# Side-chain edits at the interface of a minibinder and a Peptoniphilus protein

## The starting interface

The starting design was an 89-residue minibinder against a DUF6440 domain-containing protein from Peptoniphilus. All structures and changes in binding were computed predictions, not laboratory measurements.

Target sequence: MFKDKDDKRFIKIFKERAFTESMEILLDTETGVNYLYVGAGYGMGITPLLGPDGKVVVSSQREIENYKERM

Starting binder sequence: MEEEIIDAFYSLLDDAEKNKKKPSLSAILRLDDDRIEYFFVQVFLNKDGELLYILAVIRFDKKNKTSAFFAYAARPEEAESVLARILES

The binder laid four strands against the target's sheet. Its first two strands covered target Phe14, Glu21 and Met23 and reached the loop residue Tyr42, while the third and fourth met target Leu36, Val38 and Leu49. Strand 4 also formed backbone hydrogen bonds with target Thr47 and Leu50, and the binder's second helix rested on target Pro52. Each variant was made from, and compared with, the best design so far, called the reference.

## Helix 2 at target Pro52

Glu78Asn weakened predicted binding. Binder Glu78 had rested against target Pro52, and with the shorter, neutral asparagine the binder could not be placed reliably. Either reach or charge may have mattered.

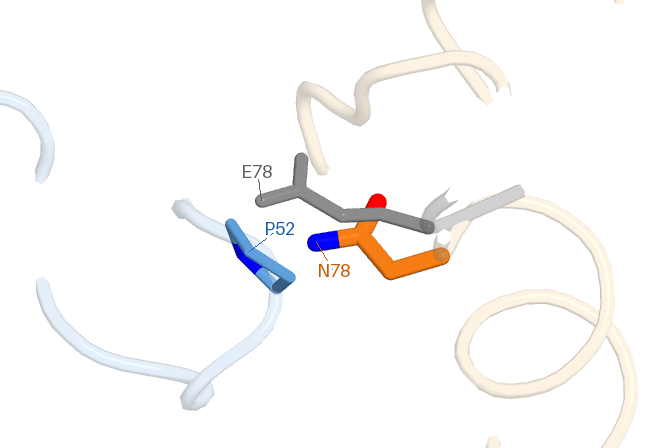
Glu78Asn is overlaid on the reference pose near target Pro52, with the old side chain in gray, the new one in orange and the target in blue. Dashes in these pictures mark polar contacts in a single prediction; a bond that most other predictions lack is treated as absent in the text.

Glu78Lys scored below the reference. Lysine is long but reverses the charge, and it too left the binding mode uncertain, suggesting that length alone was insufficient beside target Pro52.

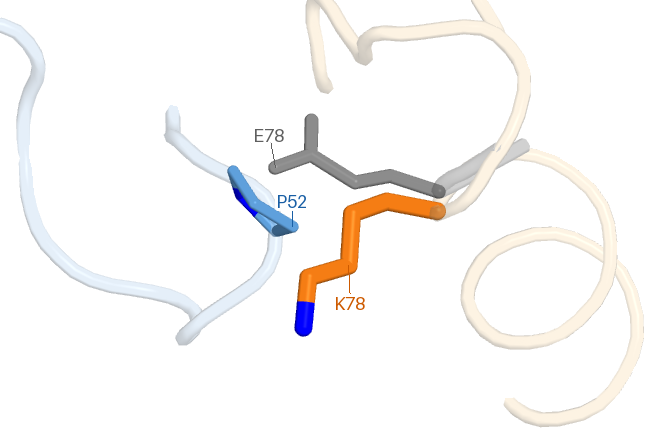
Glu78Lys is overlaid on the reference pose beside target Pro52.

## The central strands and adjoining loop

Phe40Gln/Asn64Gly was predicted to destabilize the complex. Binder Phe40, on strand 2, had covered target Glu21 and Met23, whereas the binder's loop residue Asn64 had no consistent partner. No dependable arrangement emerged. Loss of the aromatic ring was a plausible cause, although this variant did not separate the edits.

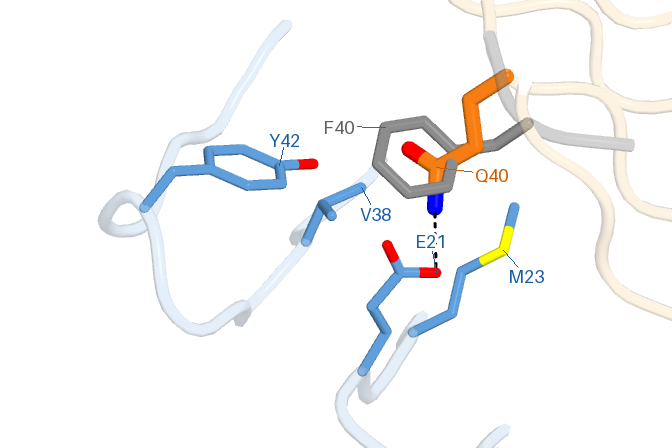
Phe40Gln is shown with target Glu21, Met23, Val38 and Tyr42.

With Ile58Met/Thr66Ile, predicted binding was much stronger. On binder strand 3, Ile58 had touched target Tyr42, whereas the longer, unbranched methionine reached target Val38. Binder loop position 66, previously without a steady contact, now grazed target Met44 and Gly45. Binder Leu29 and Leu31 also gained contact with target Tyr42, and binder Ala27 with target Glu21. The sheet appeared to have settled more fully against the target, though neither edit could be credited alone. Both entered the reference.

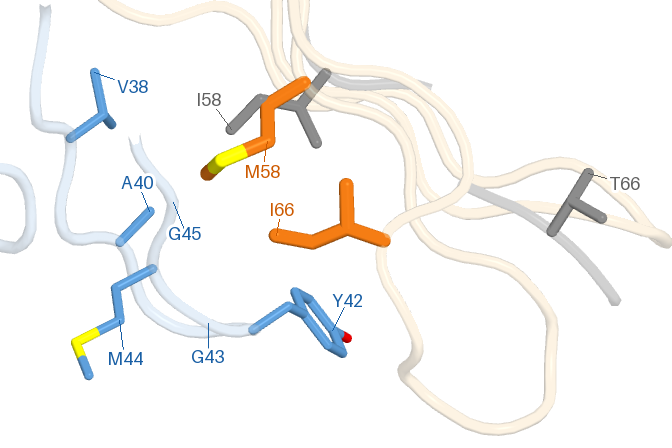
Ile58Met/Thr66Ile is shown with target Val38, Tyr42, Met44 and Gly45.

Phe44Met, on binder strand 2, scored above the reference and was carried forward. Both side chains lay against target Phe14 and Ile25, so the contacts did not explain the gain. Flexible methionine may have fitted this hydrophobic patch more easily than a rigid ring.

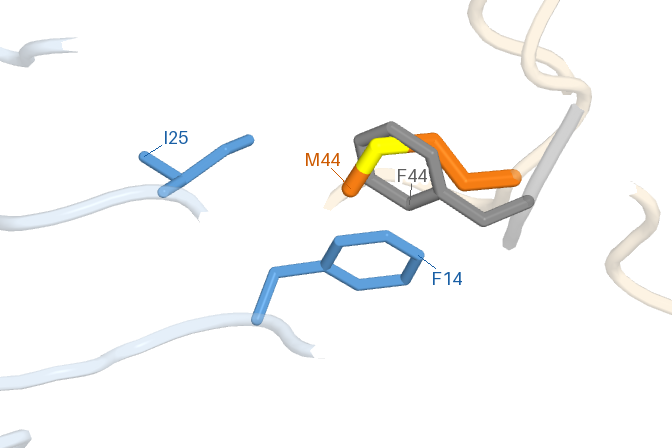
Phe44Met is shown beside target Phe14 and Ile25.

Predicted binding was weaker with Phe60Tyr. On binder strand 3, phenylalanine had contacted target Tyr42 and Gly43, but tyrosine held no steady contact. Although binder Met58 gained target Met44, binder Leu25 lost target Ser22, binder Ile36 lost target Tyr42, and binder Tyr38 lost its hydrogen bond to the target's Gly41 backbone. The added hydroxyl may have disturbed the fit around this loop.

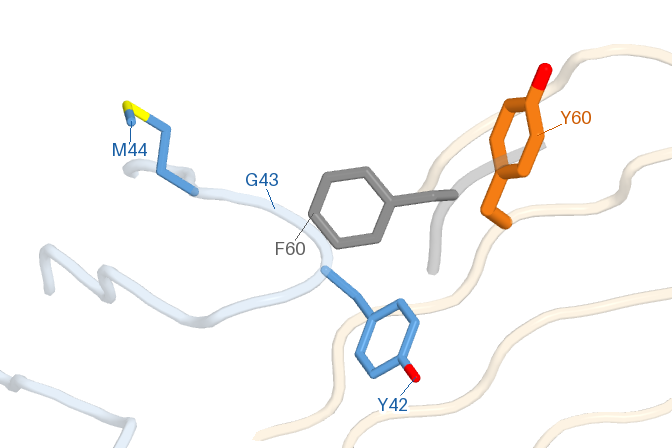
Phe60Tyr is shown with target Tyr42, Gly43 and Met44.

## Around target Leu49 and Pro52

Arg85His scored far below the reference. From binder helix 2, arginine had donated a hydrogen bond to the backbone of target Pro52. Histidine made no lasting contact, probably because it was too short to reach that carbonyl.

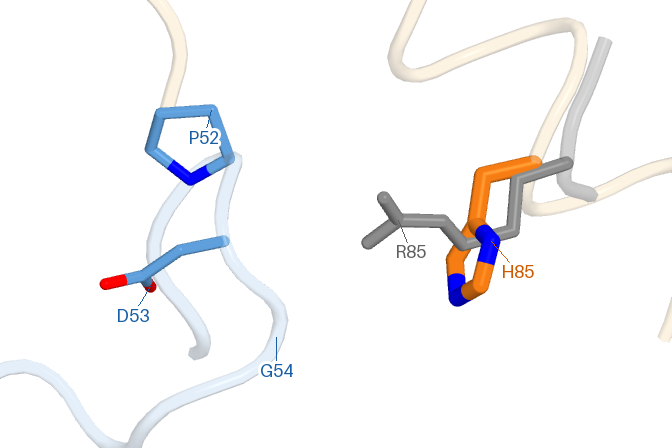
Arg85His is shown near target Pro52, Asp53 and Gly54.

Ile54Met was predicted to destabilize the complex severely. Binder Ile54, on strand 3, had nestled among target Met23, Leu36 and Leu49, and the variant had no well-defined placement. Since both residues are hydrophobic, isoleucine's branched shape or its preference for strands may have been important.

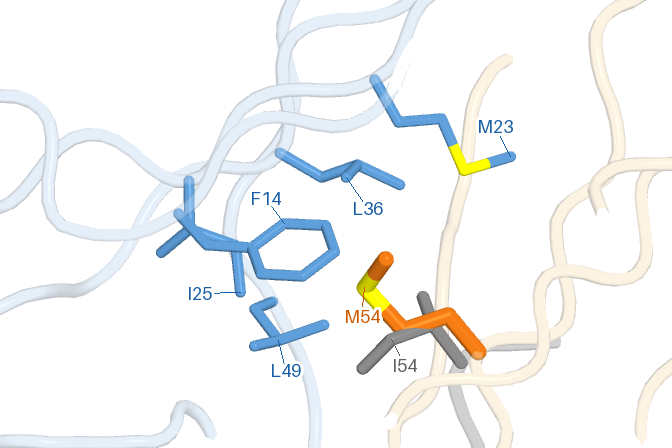
Ile54Met is shown among target Phe14, Met23, Ile25, Leu36 and Leu49.

Glu78Pro made predicted binding much weaker. As with the earlier replacements of this glutamate beside target Pro52, the binder's position became uncertain. All of them removed the negative charge, and proline, which lacks a backbone amide hydrogen, may also have distorted the helix.

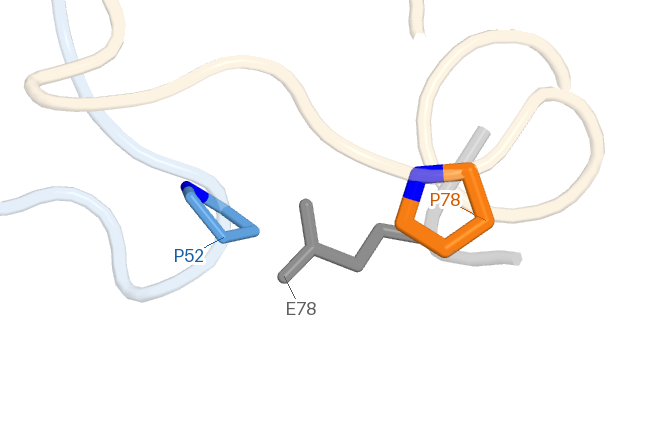
Glu78Pro is overlaid on the reference pose next to target Pro52.

## Strands 1 and 2 and the helix contact

Gln42Val left predicted binding about the same and was not retained. On binder strand 2, valine kept glutamine's contacts with target Phe14 and Met23 but not Glu16. Binder Leu25 gained target Arg17, binder Tyr38 gained target Glu21, and binder Ile54 exchanged target Met23 and Leu36 for Ile25. These shifts may have offset one another.

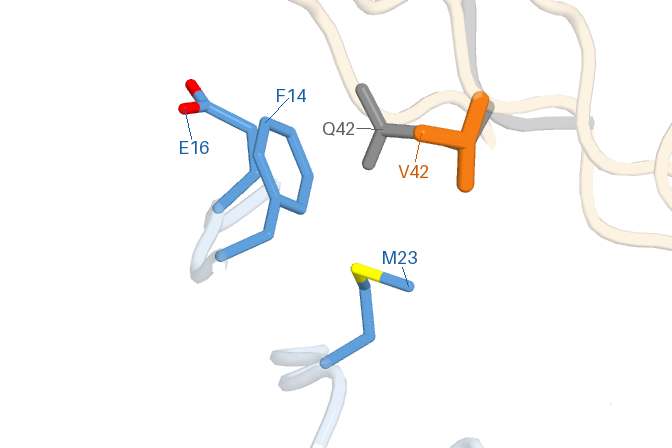
Gln42Val is shown with target Phe14, Glu16 and Met23.

Pro23Tyr/Ala27Ile scored far below the reference. The binder's loop proline had only brushed target Glu16, and tyrosine found no steady partner. On strand 1, binder Ile27 touched target Glu21 as alanine had, but nearby binder Leu25 lost target Ala18, Glu21 and Ser22. Added bulk or a looser loop could have displaced the strand; the edits were not tested separately.

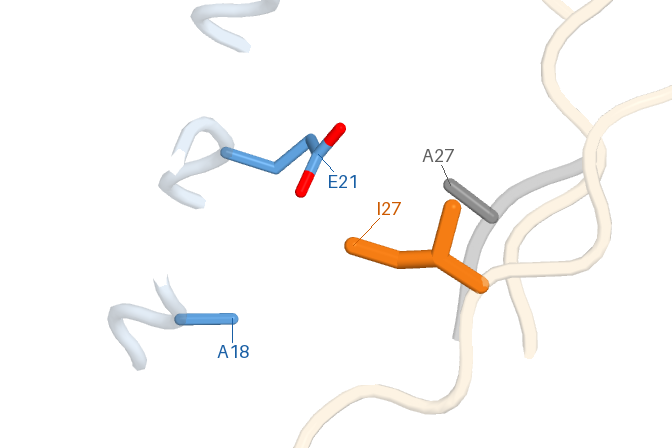
Ala27Ile is shown with target Ala18 and Glu21.

Val82Ala greatly weakened predicted binding. Valine on binder helix 2 had leaned on target Pro52, and alanine lost that contact. A lone methyl group was probably too small to meet the nonpolar proline ring.

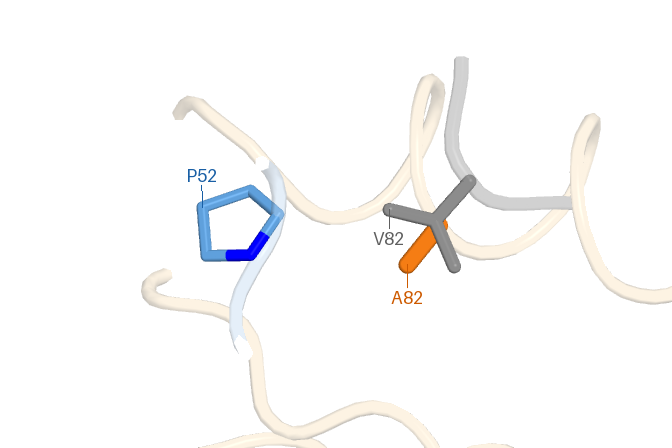
Val82Ala is shown beside target Pro52.

## The target's Tyr42 loop and binder strand 4

Tyr38Asn was predicted to destabilize the complex. Binder Tyr38, on strand 2, had lain against target Ala40 and Tyr42 and hydrogen-bonded to the backbone of target Gly41 and Tyr42. Asparagine merely skimmed Tyr42, apparently lacking the reach and surface for either role. Binder Leu25 and Ala27 also lost target Ser22 and Glu21, respectively, while binder Ile54 traded target Met23 for Ile25.

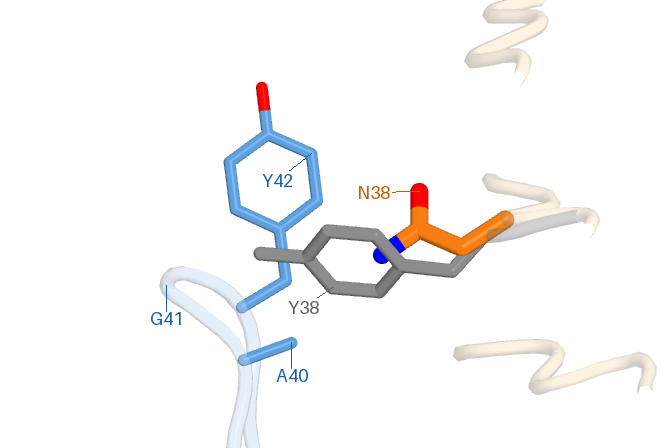
Tyr38Asn is shown with target Ala40, Gly41 and Tyr42.

For Tyr38Met/Tyr72Arg, predicted binding was far weaker, and the complex could not be modelled with confidence. Methionine lacked the hydroxyl of binder Tyr38, while arginine introduced a charge on strand 4 where binder Tyr72 had covered target Leu50. Either change could have contributed.

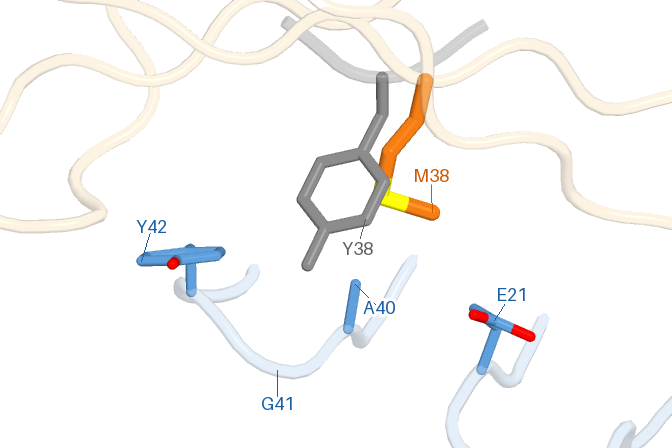
Tyr38Met is overlaid on the reference pose with target Glu21, Ala40, Gly41 and Tyr42.

Ala73Tyr was predicted to stabilize the complex and joined the reference. On binder strand 4, alanine had touched target Leu49 and formed a backbone hydrogen bond with target Leu50. Tyrosine kept both, extended to target Ile25, Asn34 and Val57, and hydrogen-bonded to Asn34. Binder Ile54 also gained target Ile25. The ring appeared to fill unused, largely hydrophobic space that offered a polar partner for its hydroxyl.

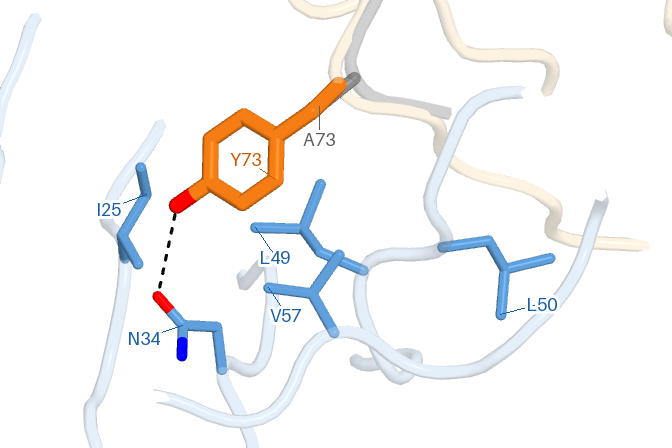
Ala73Tyr is shown with target Ile25, Asn34, Leu49, Leu50 and Val57.

## Strand 2 against the target's sheet

Phe40Gln alone scored far below the reference. Binder Phe40 had spanned target Glu21, Met23 and Val38, and polar glutamine again left the binder without a reliable placement. The edit was thus unfavorable without Asn64Gly, consistent with a need for a broad nonpolar side chain here.

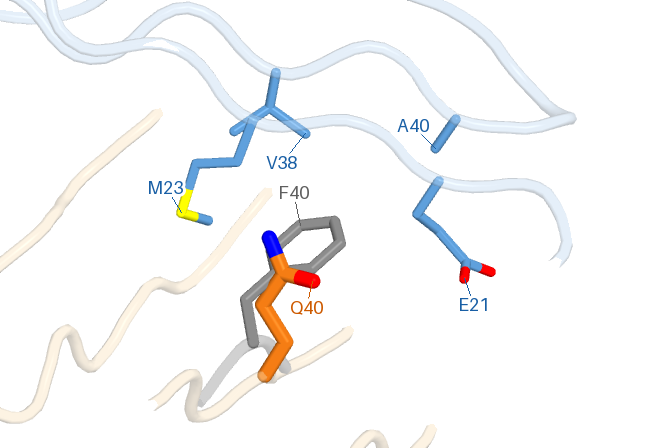
Phe40Gln is overlaid on the reference pose with target Glu21, Met23, Val38 and Ala40.

Met44Arg in the binder made predicted binding much weaker. Methionine had contacted target Phe14 and Ile25, whereas arginine kept only Phe14. Binder Ile54 also lost target Leu49, although binder Leu25 gained target Glu16. A charged group probably suited this patch less well than either methionine or phenylalanine.

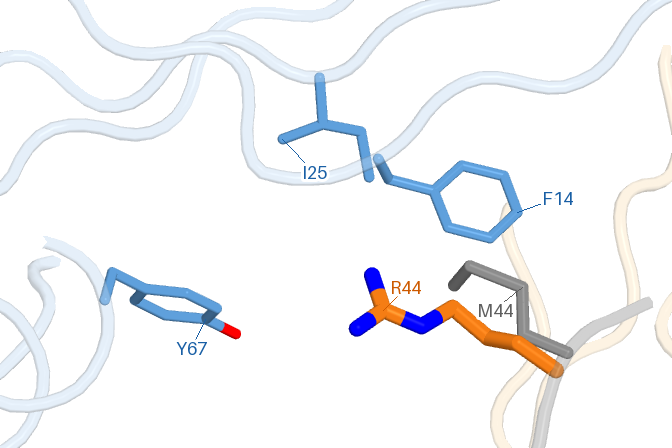
Met44Arg is shown with target Phe14, Ile25 and Tyr67.

## The interface as a whole

The best design carried Phe44Met/Ile58Met/Thr66Ile/Ala73Tyr. It scored far above the starting design, and its interface was predicted with confidence.

Final binder sequence: MEEEIIDAFYSLLDDAEKNKKKPSLSAILRLDDDRIEYFFVQVMLNKDGELLYILAVMRFDKKNKISAFFAYYARPEEAESVLARILES

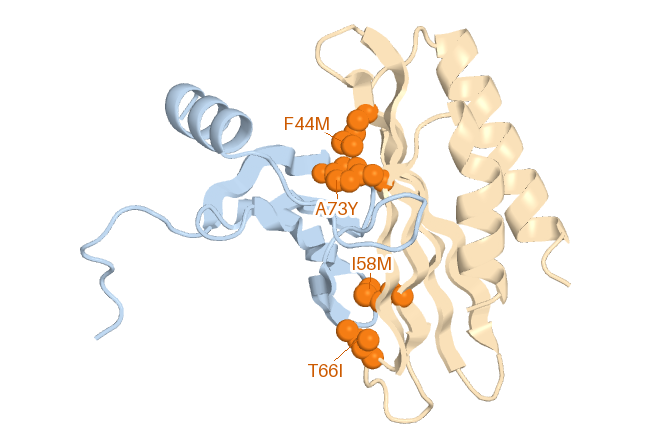
The final complex is shown with the target in pale blue, the binder in pale orange and the side chains changed from the start as orange spheres.

The predictions favored a hydrophobic binder face of particular shape against the target's sheet: phenylalanine at binder position 40, methionine at 44 and branched isoleucine at 54, with Met58 and Ile66 supported only as a pair. Tyrosine was favored where it could both pack and hydrogen-bond, at binder position 38 beside the target's Tyr42 loop and at 73 beside target Asn34, whereas position 60 preferred phenylalanine. The best design also kept strand 4's backbone hydrogen bonds and held target Pro52 with binder Glu78, Val82 and Arg85.

Binder position 42 tolerated valine. The predictions argued against polar or charged replacements at binder positions 40 and 44, shorter side chains at 38, 82 and 85, enlarging 23 and 27 together, and replacing Glu78.